User: The target is ADP-ribosylation factor GTPase-activating protein 1: MASPRTRRVLKEVRTQDENNLCFECGAFNPQWVSVTYGIWICLECSGKHRGLGVHLSFVRSVTMDKWKDIELEKMKAGGNGKFRLFLEIQDDYDPSWSLQEKYNSRAAALFRDKVRWYICRVKKSI

The starting nanobody is: EVQLVESGGGLVQPGGSLRLSCAASGFTSNVIGMGWFRQAPGQEREFVAWIRLVGGTTYYSDSAKGRFTISRDNAKNTVYLQMNSLKPEDTGVYFCAKLSYDPVTRRGIKSWGQGTQVTVSS

Where do they meet?

Advisor: Every structure and outcome here comes from computational prediction, not an assay. Numbering runs sequentially along each chain.

The binder's framework residues Phe37 and Phe47, with Trp50 of CDR2, cover a hydrophobic helical patch formed by target Leu85 and Ile89. Target Glu88 takes a hydrogen bond from binder Trp50, a salt bridge from Arg52 and a backbone hydrogen bond from Lys110. Binder Tyr59 reaches target Glu18, while CDR3 follows the target loop from Tyr93 to Ser96. Each candidate is compared with the reference, the best design so far.

User: Which direction does binding move with L99T/G108W?

Advisor: Sharply downward, as predicted. In CDR3, Leu99 rests against target Glu88 and Tyr93, while Gly108 grazes target Asp94 and Pro95. One side chain shrinks and the other grows, but no reliable pose emerges to show which matters.

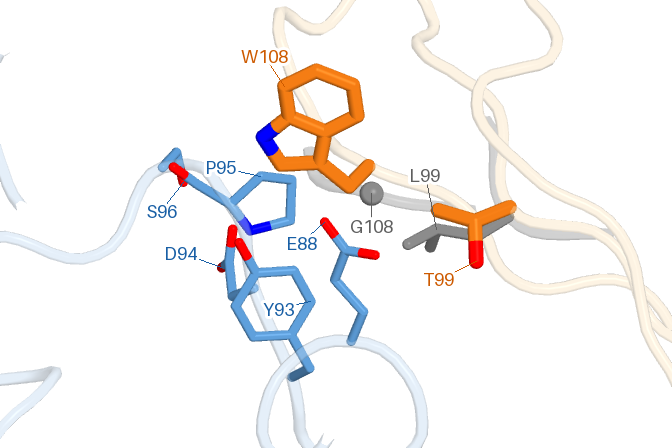
L99T/G108W on the earlier pose near target Glu88, Tyr93 and Pro95, with old side chains gray, new ones orange and target residues blue. The close-ups each come from a single predicted structure, whose polar contacts are dashed; the text counts only contacts that most of the models share.

User: Where does Y59M/G108F land relative to the reference?

Advisor: Far below it in predicted binding, with no dependable pose. Methionine lacks the hydroxyl that binder Tyr59 offers target Glu18, though the added ring at binder position 108 could also be responsible.

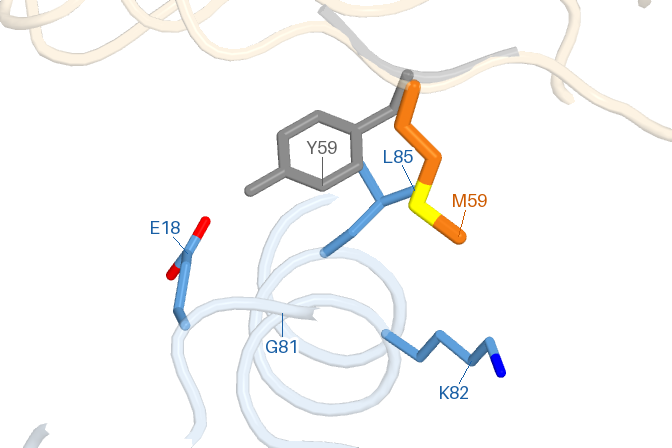
Y59M on the earlier pose, near target Glu18, Gly81 and Leu85.

User: Evaluate R52G/R107H: better binder, worse binder, or equivalent?

Advisor: A much worse predicted binder, and its placement is uncertain. Binder Arg52 and Arg107 form salt bridges with target Glu88 and Asp94, respectively. Glycine and a mostly neutral histidine probably cannot replace that attraction.

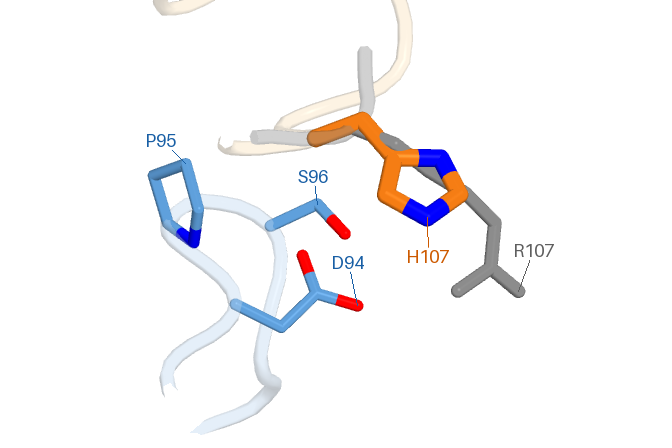
R107H on the earlier pose, beside target Asp94, Pro95 and Ser96.

User: I'm worried R52E/L99R might wreck binding. Should I be?

Advisor: Yes, binding is predicted to worsen greatly. No pose is trustworthy, but glutamate at binder position 52 would plausibly repel target Glu88, and arginine puts a charge where leucine meets target Tyr93.

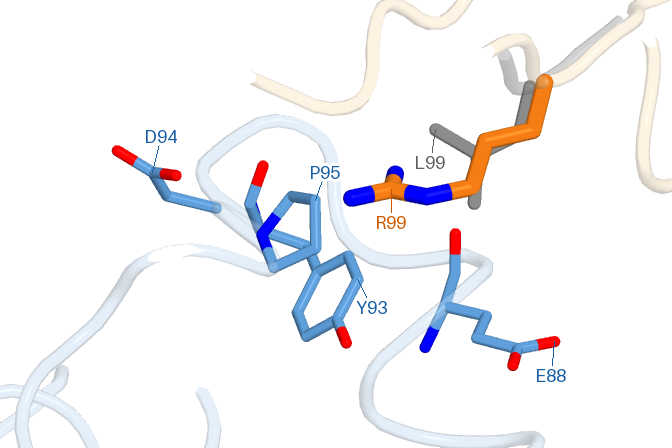
L99R on the earlier pose, near target Glu88 and Tyr93.

User: Which way does binding go with R106K/G108Y?

Advisor: Steeply downward in the prediction, without a settled pose. Binder Arg106 makes a backbone hydrogen bond to target Ser96, which lysine could in principle keep. That casts suspicion on the bulky tyrosine, though neither swap is isolated.

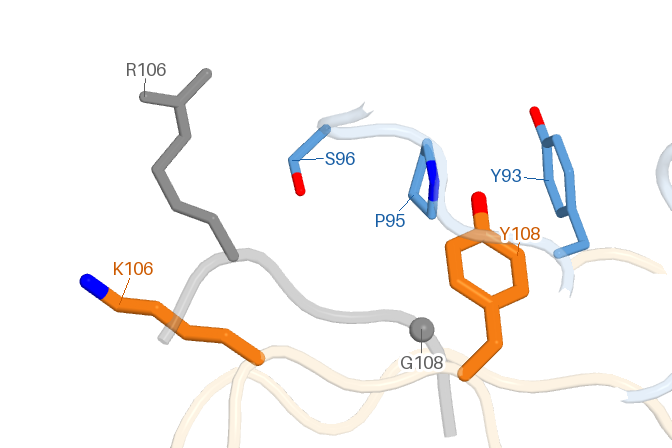
R106K/G108Y with target Tyr93, Pro95 and Ser96.

User: Where does M34E/G108W land?

Advisor: Far above the reference in predicted binding, so both swaps carry forward. Binder Trp108 lies against target Pro95, which glycine only brushed, and aromatic faces generally suit proline rings. Binder Tyr101 leaves that proline, while Trp50, Tyr59 and Lys110 gain packing against target Glu88, Glu18 and Ile89, respectively.

Glu34 in CDR1 has no consistent target contact. Still, G108W fares badly alongside L99T, so tryptophan cannot take sole credit.

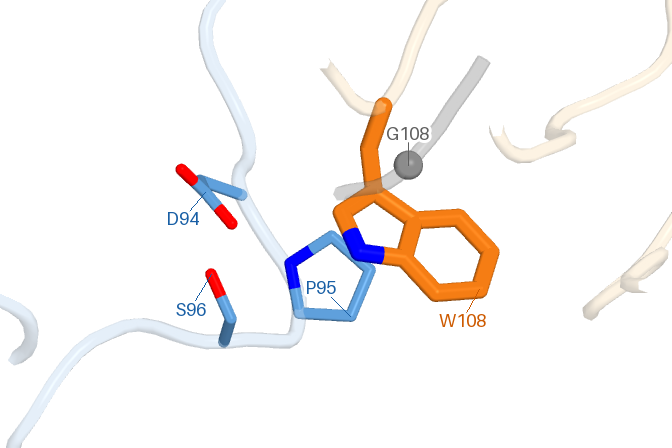
G108W beside target Asp94, Pro95 and Ser96.

User: Is L53A/S100T better, worse or equivalent?

Advisor: Much worse, by prediction, with no reliable placement. Neither binder Leu53 nor Ser100 steadily touches the target, so contacts don't explain the loss.

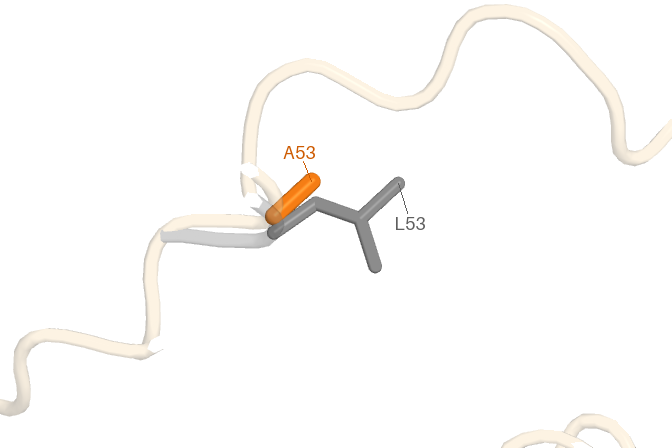
L53A on the earlier pose, with no target residue close enough to draw.

User: Should I worry about Y59M/L99H?

Advisor: Yes, expected binding falls a long way. Binder Tyr59 hydrogen-bonds to target Glu18 and also touches Gly81 and Leu85; methionine keeps only Leu85. Binder His99 stays against target Tyr93 and adds hydrogen bonds to the Glu88 and Tyr93 backbones, and binder Ile32 also meets that tyrosine. These gains may fail to offset losing Tyr59, or histidine may carry its own cost.

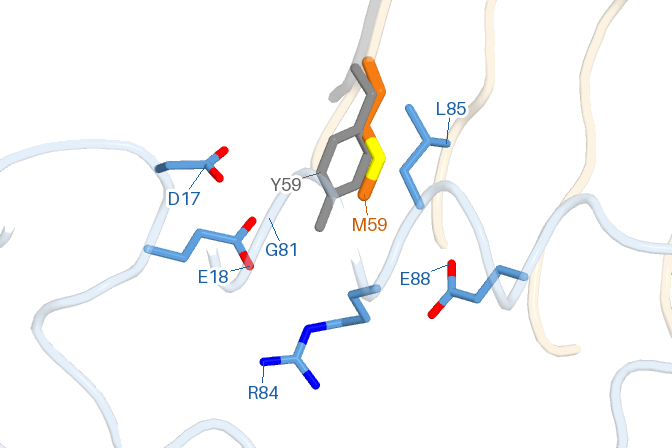
Y59M with target Glu18, Gly81 and Leu85.

User: Which direction does binding move with Y59R/W108R?

Advisor: Far downward, as modelled, and the pose changes. Binder Arg59 abandons the site around target Glu18 for Pro95, hydrogen-bonding to its backbone. Binder Arg108 trades target Pro95 for packing against Asp92 and salt bridges with Asp94 and Glu101. New charge pairs apparently don't make up for the arrangement the aromatics support.

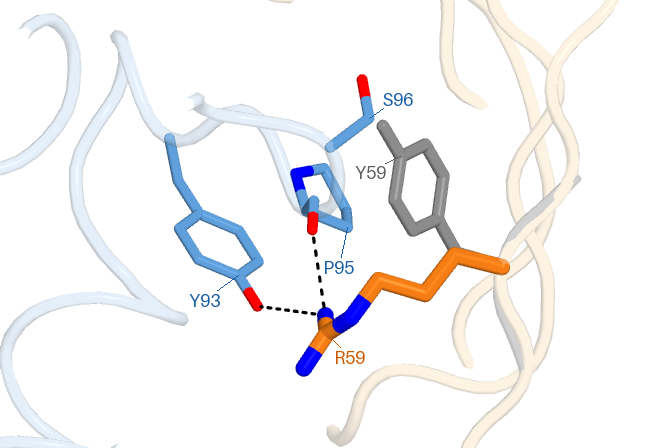
Y59R near target Tyr93, Pro95 and Ser96, with the old binder laid onto the new pose.

User: Where does I32P/L99T land relative to the reference?

Advisor: Above it in predicted binding, making this the new reference. Pro32 in CDR1 keeps isoleucine's contact with target Pro95. Binder Thr99 only skims target Glu88 and Tyr93, where leucine packed, while binder Trp108 extends onto target Asp94.

Proline may stiffen its loop, and threonine may leave room for the tryptophan. Since L99T/G108W does poorly in the starting design, that pair seems to depend on its surroundings, perhaps binder Pro32 or Glu34.

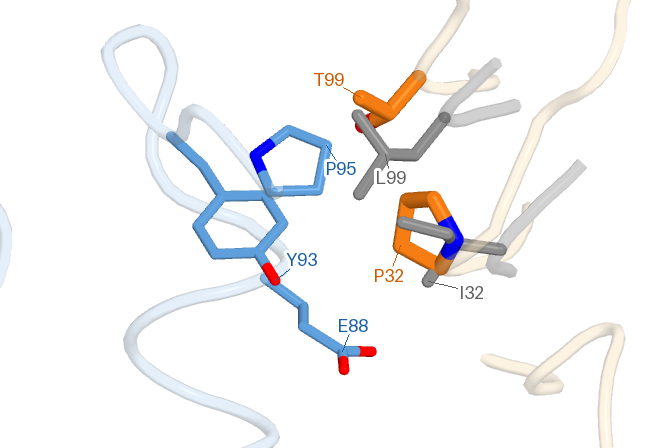
I32P/L99T with target Glu88, Tyr93 and Pro95.

User: Evaluate P32A/W108Q: better, worse or equivalent?

Advisor: A far worse binder, computationally, with no convincing pose. Binder Pro32 and Trp108 both touch target Pro95. A small alanine and a polar glutamine probably leave it poorly covered.

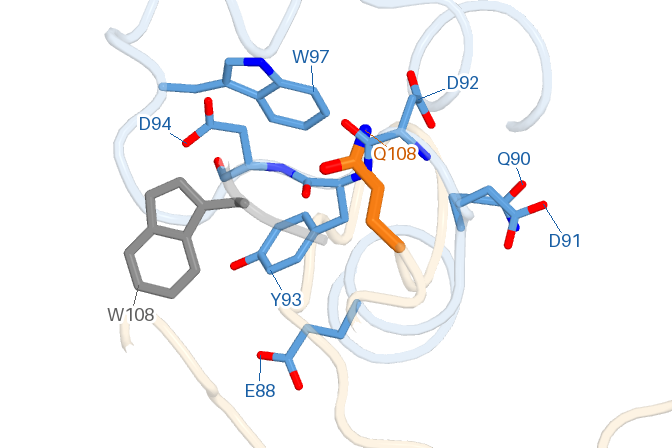
W108Q on the earlier pose, near target Asp92, Tyr93 and Asp94.

User: I'm worried about T99Y/K110M. Should I be?

Advisor: Yes, a large loss of binding is predicted, and the pose is unresolved. Methionine cannot reproduce the side-chain hydrogen bond from binder Lys110 to the backbone of target Glu88. Tyrosine may also crowd the spot where binder Thr99 lightly meets target Glu88 and Tyr93.

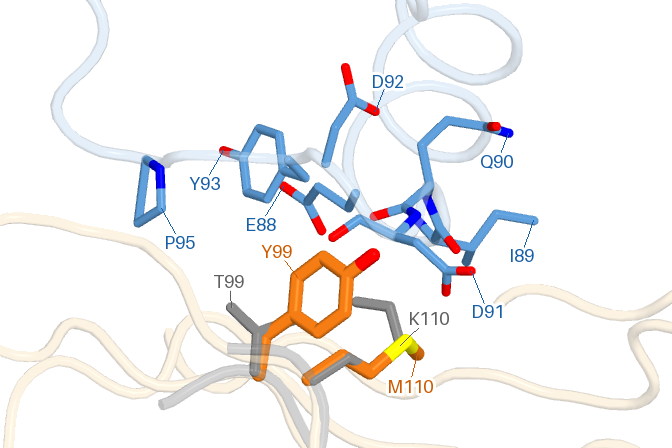
T99Y/K110M on the earlier pose, near target Glu88, Ile89 and Tyr93.

User: Which way does W108F/K110W move binding?

Advisor: Strongly downward in the prediction, leaving no dependable pose. Phenylalanine offers target Asp94 and Pro95 less surface than binder Trp108 does. A rigid tryptophan may also be unable to follow lysine's path along target Ile89 to the Glu88 backbone.

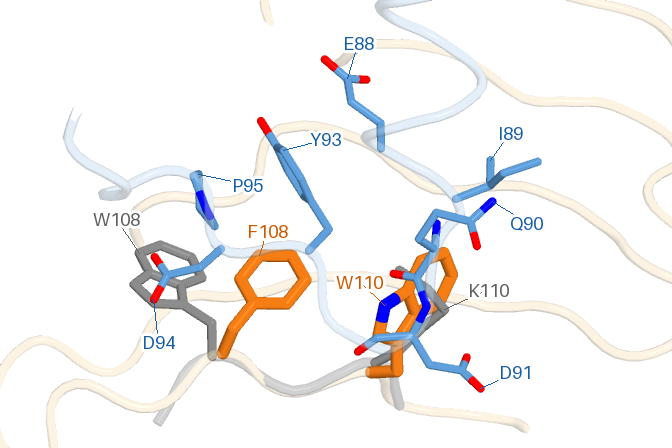
W108F/K110W on the earlier pose, near target Glu88, Ile89, Asp94 and Pro95.

User: And where does W108F/K110M land?

Advisor: Far below the reference in predicted binding, again without a clear pose. Methionine is close to lysine in shape, so excess bulk at binder position 110 cannot explain both candidates. They share a smaller ring facing target Pro95 and loss of the amine facing target Glu88; either could matter.

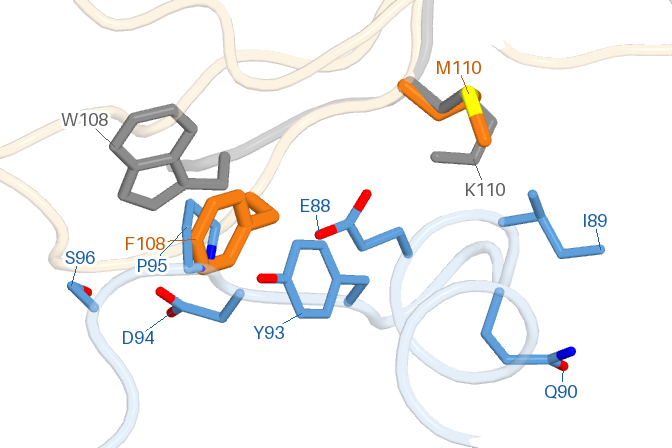
W108F/K110M on the earlier pose, near target Glu88, Ile89, Asp94 and Pro95.

User: Is P32L/Y59W a better, worse or equivalent binder?

Advisor: Much worse, as predicted. Binder Leu32 adds target Glu88 and Tyr93 to the existing Pro95 contact. Binder Trp59 keeps target Leu85 and hydrogen-bonds to the Gly81 backbone, but loses Glu18. Binder Trp50 also loses its hydrogen bond to target Glu88, suggesting that the larger side chains disturb the polar contacts.

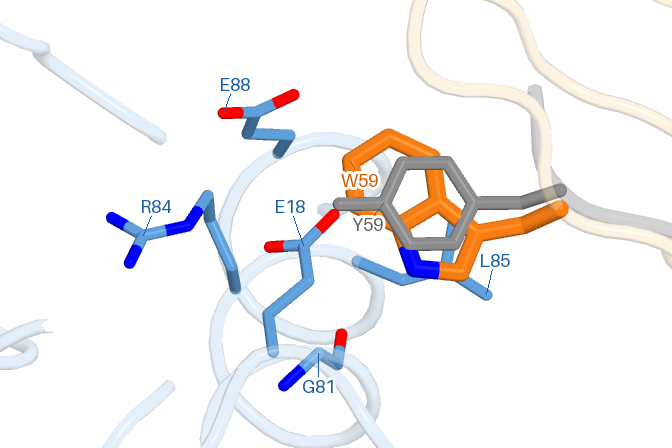
Y59W with target Glu18, Gly81, Leu85 and Glu88.

User: Should I worry that S29F/S100T might wreck binding?

Advisor: No, it is predicted to enhance binding, and it becomes the reference. Neither binder position, 29 in CDR1 or 100 in CDR3, holds a steady target contact before or after, so contacts leave the gain unexplained. S100T also appears in the unfavorable L53A candidate, so it is no guarantee of improvement.

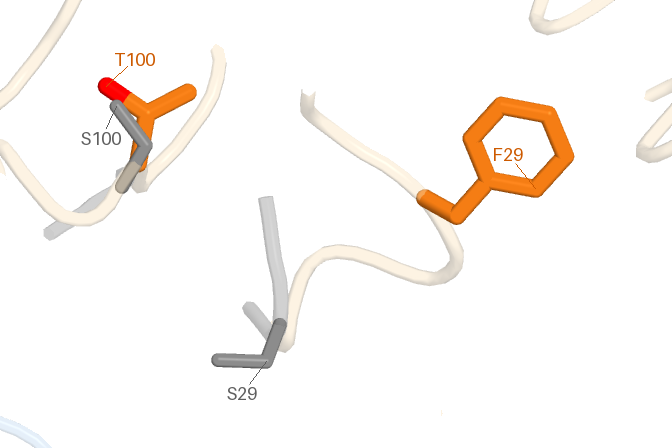
S29F/S100T with the old binder laid onto the new pose and no target residue close enough to draw.

User: Which direction does binding move with W50L/W108F?

Advisor: Sharply downward, by prediction. Binder Leu50 hardly reaches target Leu85, Glu88 and Ile89, and lacks tryptophan's hydrogen bond. Binder Arg52 and Tyr59 lose some packing too. Meanwhile, binder Phe108 covers target Asp94 through Ser96 with a backbone hydrogen bond to Asp94, binder Arg107 gains a salt bridge there, and binder Pro32 gains packing. These additions seem unable to compensate for a looser hold on the helix.

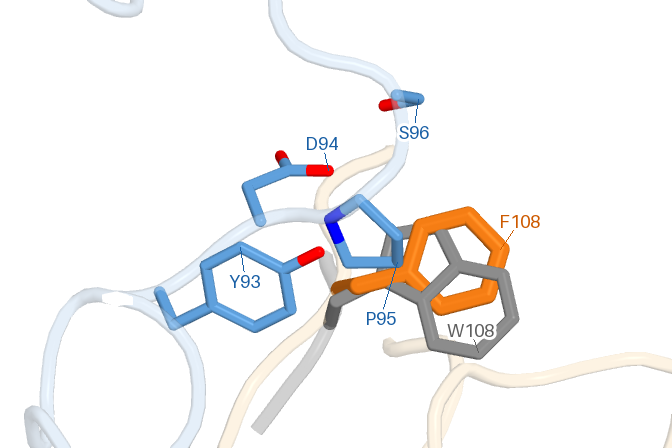
W108F with target Tyr93, Asp94, Pro95 and Ser96.

User: Where does T99L/W108G land relative to the reference?

Advisor: Far below it in expected binding. Both swaps restore starting residues. Binder Leu99 again presses against target Glu88 and Tyr93, and binder Gly108 replaces tryptophan's packing with backbone hydrogen bonds to target Asp94 and Ser96. Binder Tyr101 returns to target Pro95 and binder Arg107 pairs with target Asp94 and Glu101, while binder Tyr59 loses packing against target Glu18. Despite the added polar contacts, the threonine and tryptophan pair is favored in this background.

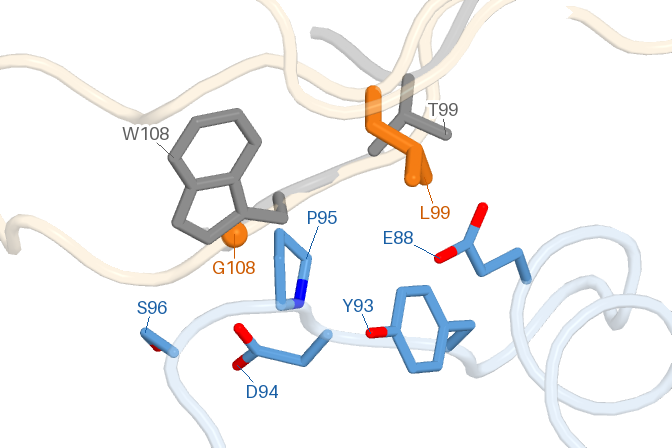
T99L/W108G with target Glu88 and Tyr93 through Ser96.

User: Which design is best overall?

Advisor: The one carrying S29F/I32P/M34E/L99T/S100T/G108W, which has a confidently modelled interface and far better predicted binding than the start.

Its sequence is: EVQLVESGGGLVQPGGSLRLSCAASGFTFNVPGEGWFRQAPGQEREFVAWIRLVGGTTYYSDSAKGRFTISRDNAKNTVYLQMNSLKPEDTGVYFCAKTTYDPVTRRWIKSWGQGTQVTVSS

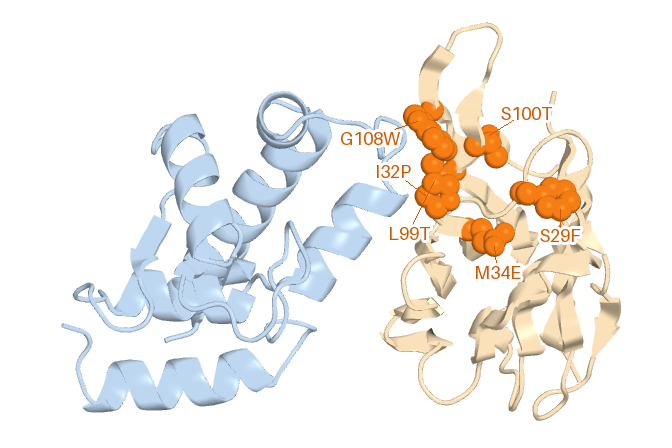
The whole final complex, with the target pale blue, the binder pale orange and side chains that differ from the start as orange spheres.

User: What does this target want from a binder?

Advisor: The predictions favor aromatic cover over target Leu85 and Ile89, supplied by binder Trp50 and the unvaried Phe37 and Phe47. They favor polar partners around target Glu88: a hydrogen bond from binder Trp50, a positive Arg52, and Lys110 reaching the backbones of target Glu88 and Gln90. At binder position 59, tyrosine combines packing on the helix with a hydrogen bond to target Glu18.

Around target Pro95, the preferred binder combination is Pro32 and Trp108 with a small Thr99. Binder Phe29, Glu34 and Thr100 accompany predicted gains without steady contacts.

The predictions argue against removing the positive charges at binder positions 52 and 110, replacing Tyr59, shrinking either interface tryptophan, or placing a large side chain at 99. Because every candidate pairs two swaps, these preferences are firmer for combinations than for single residues.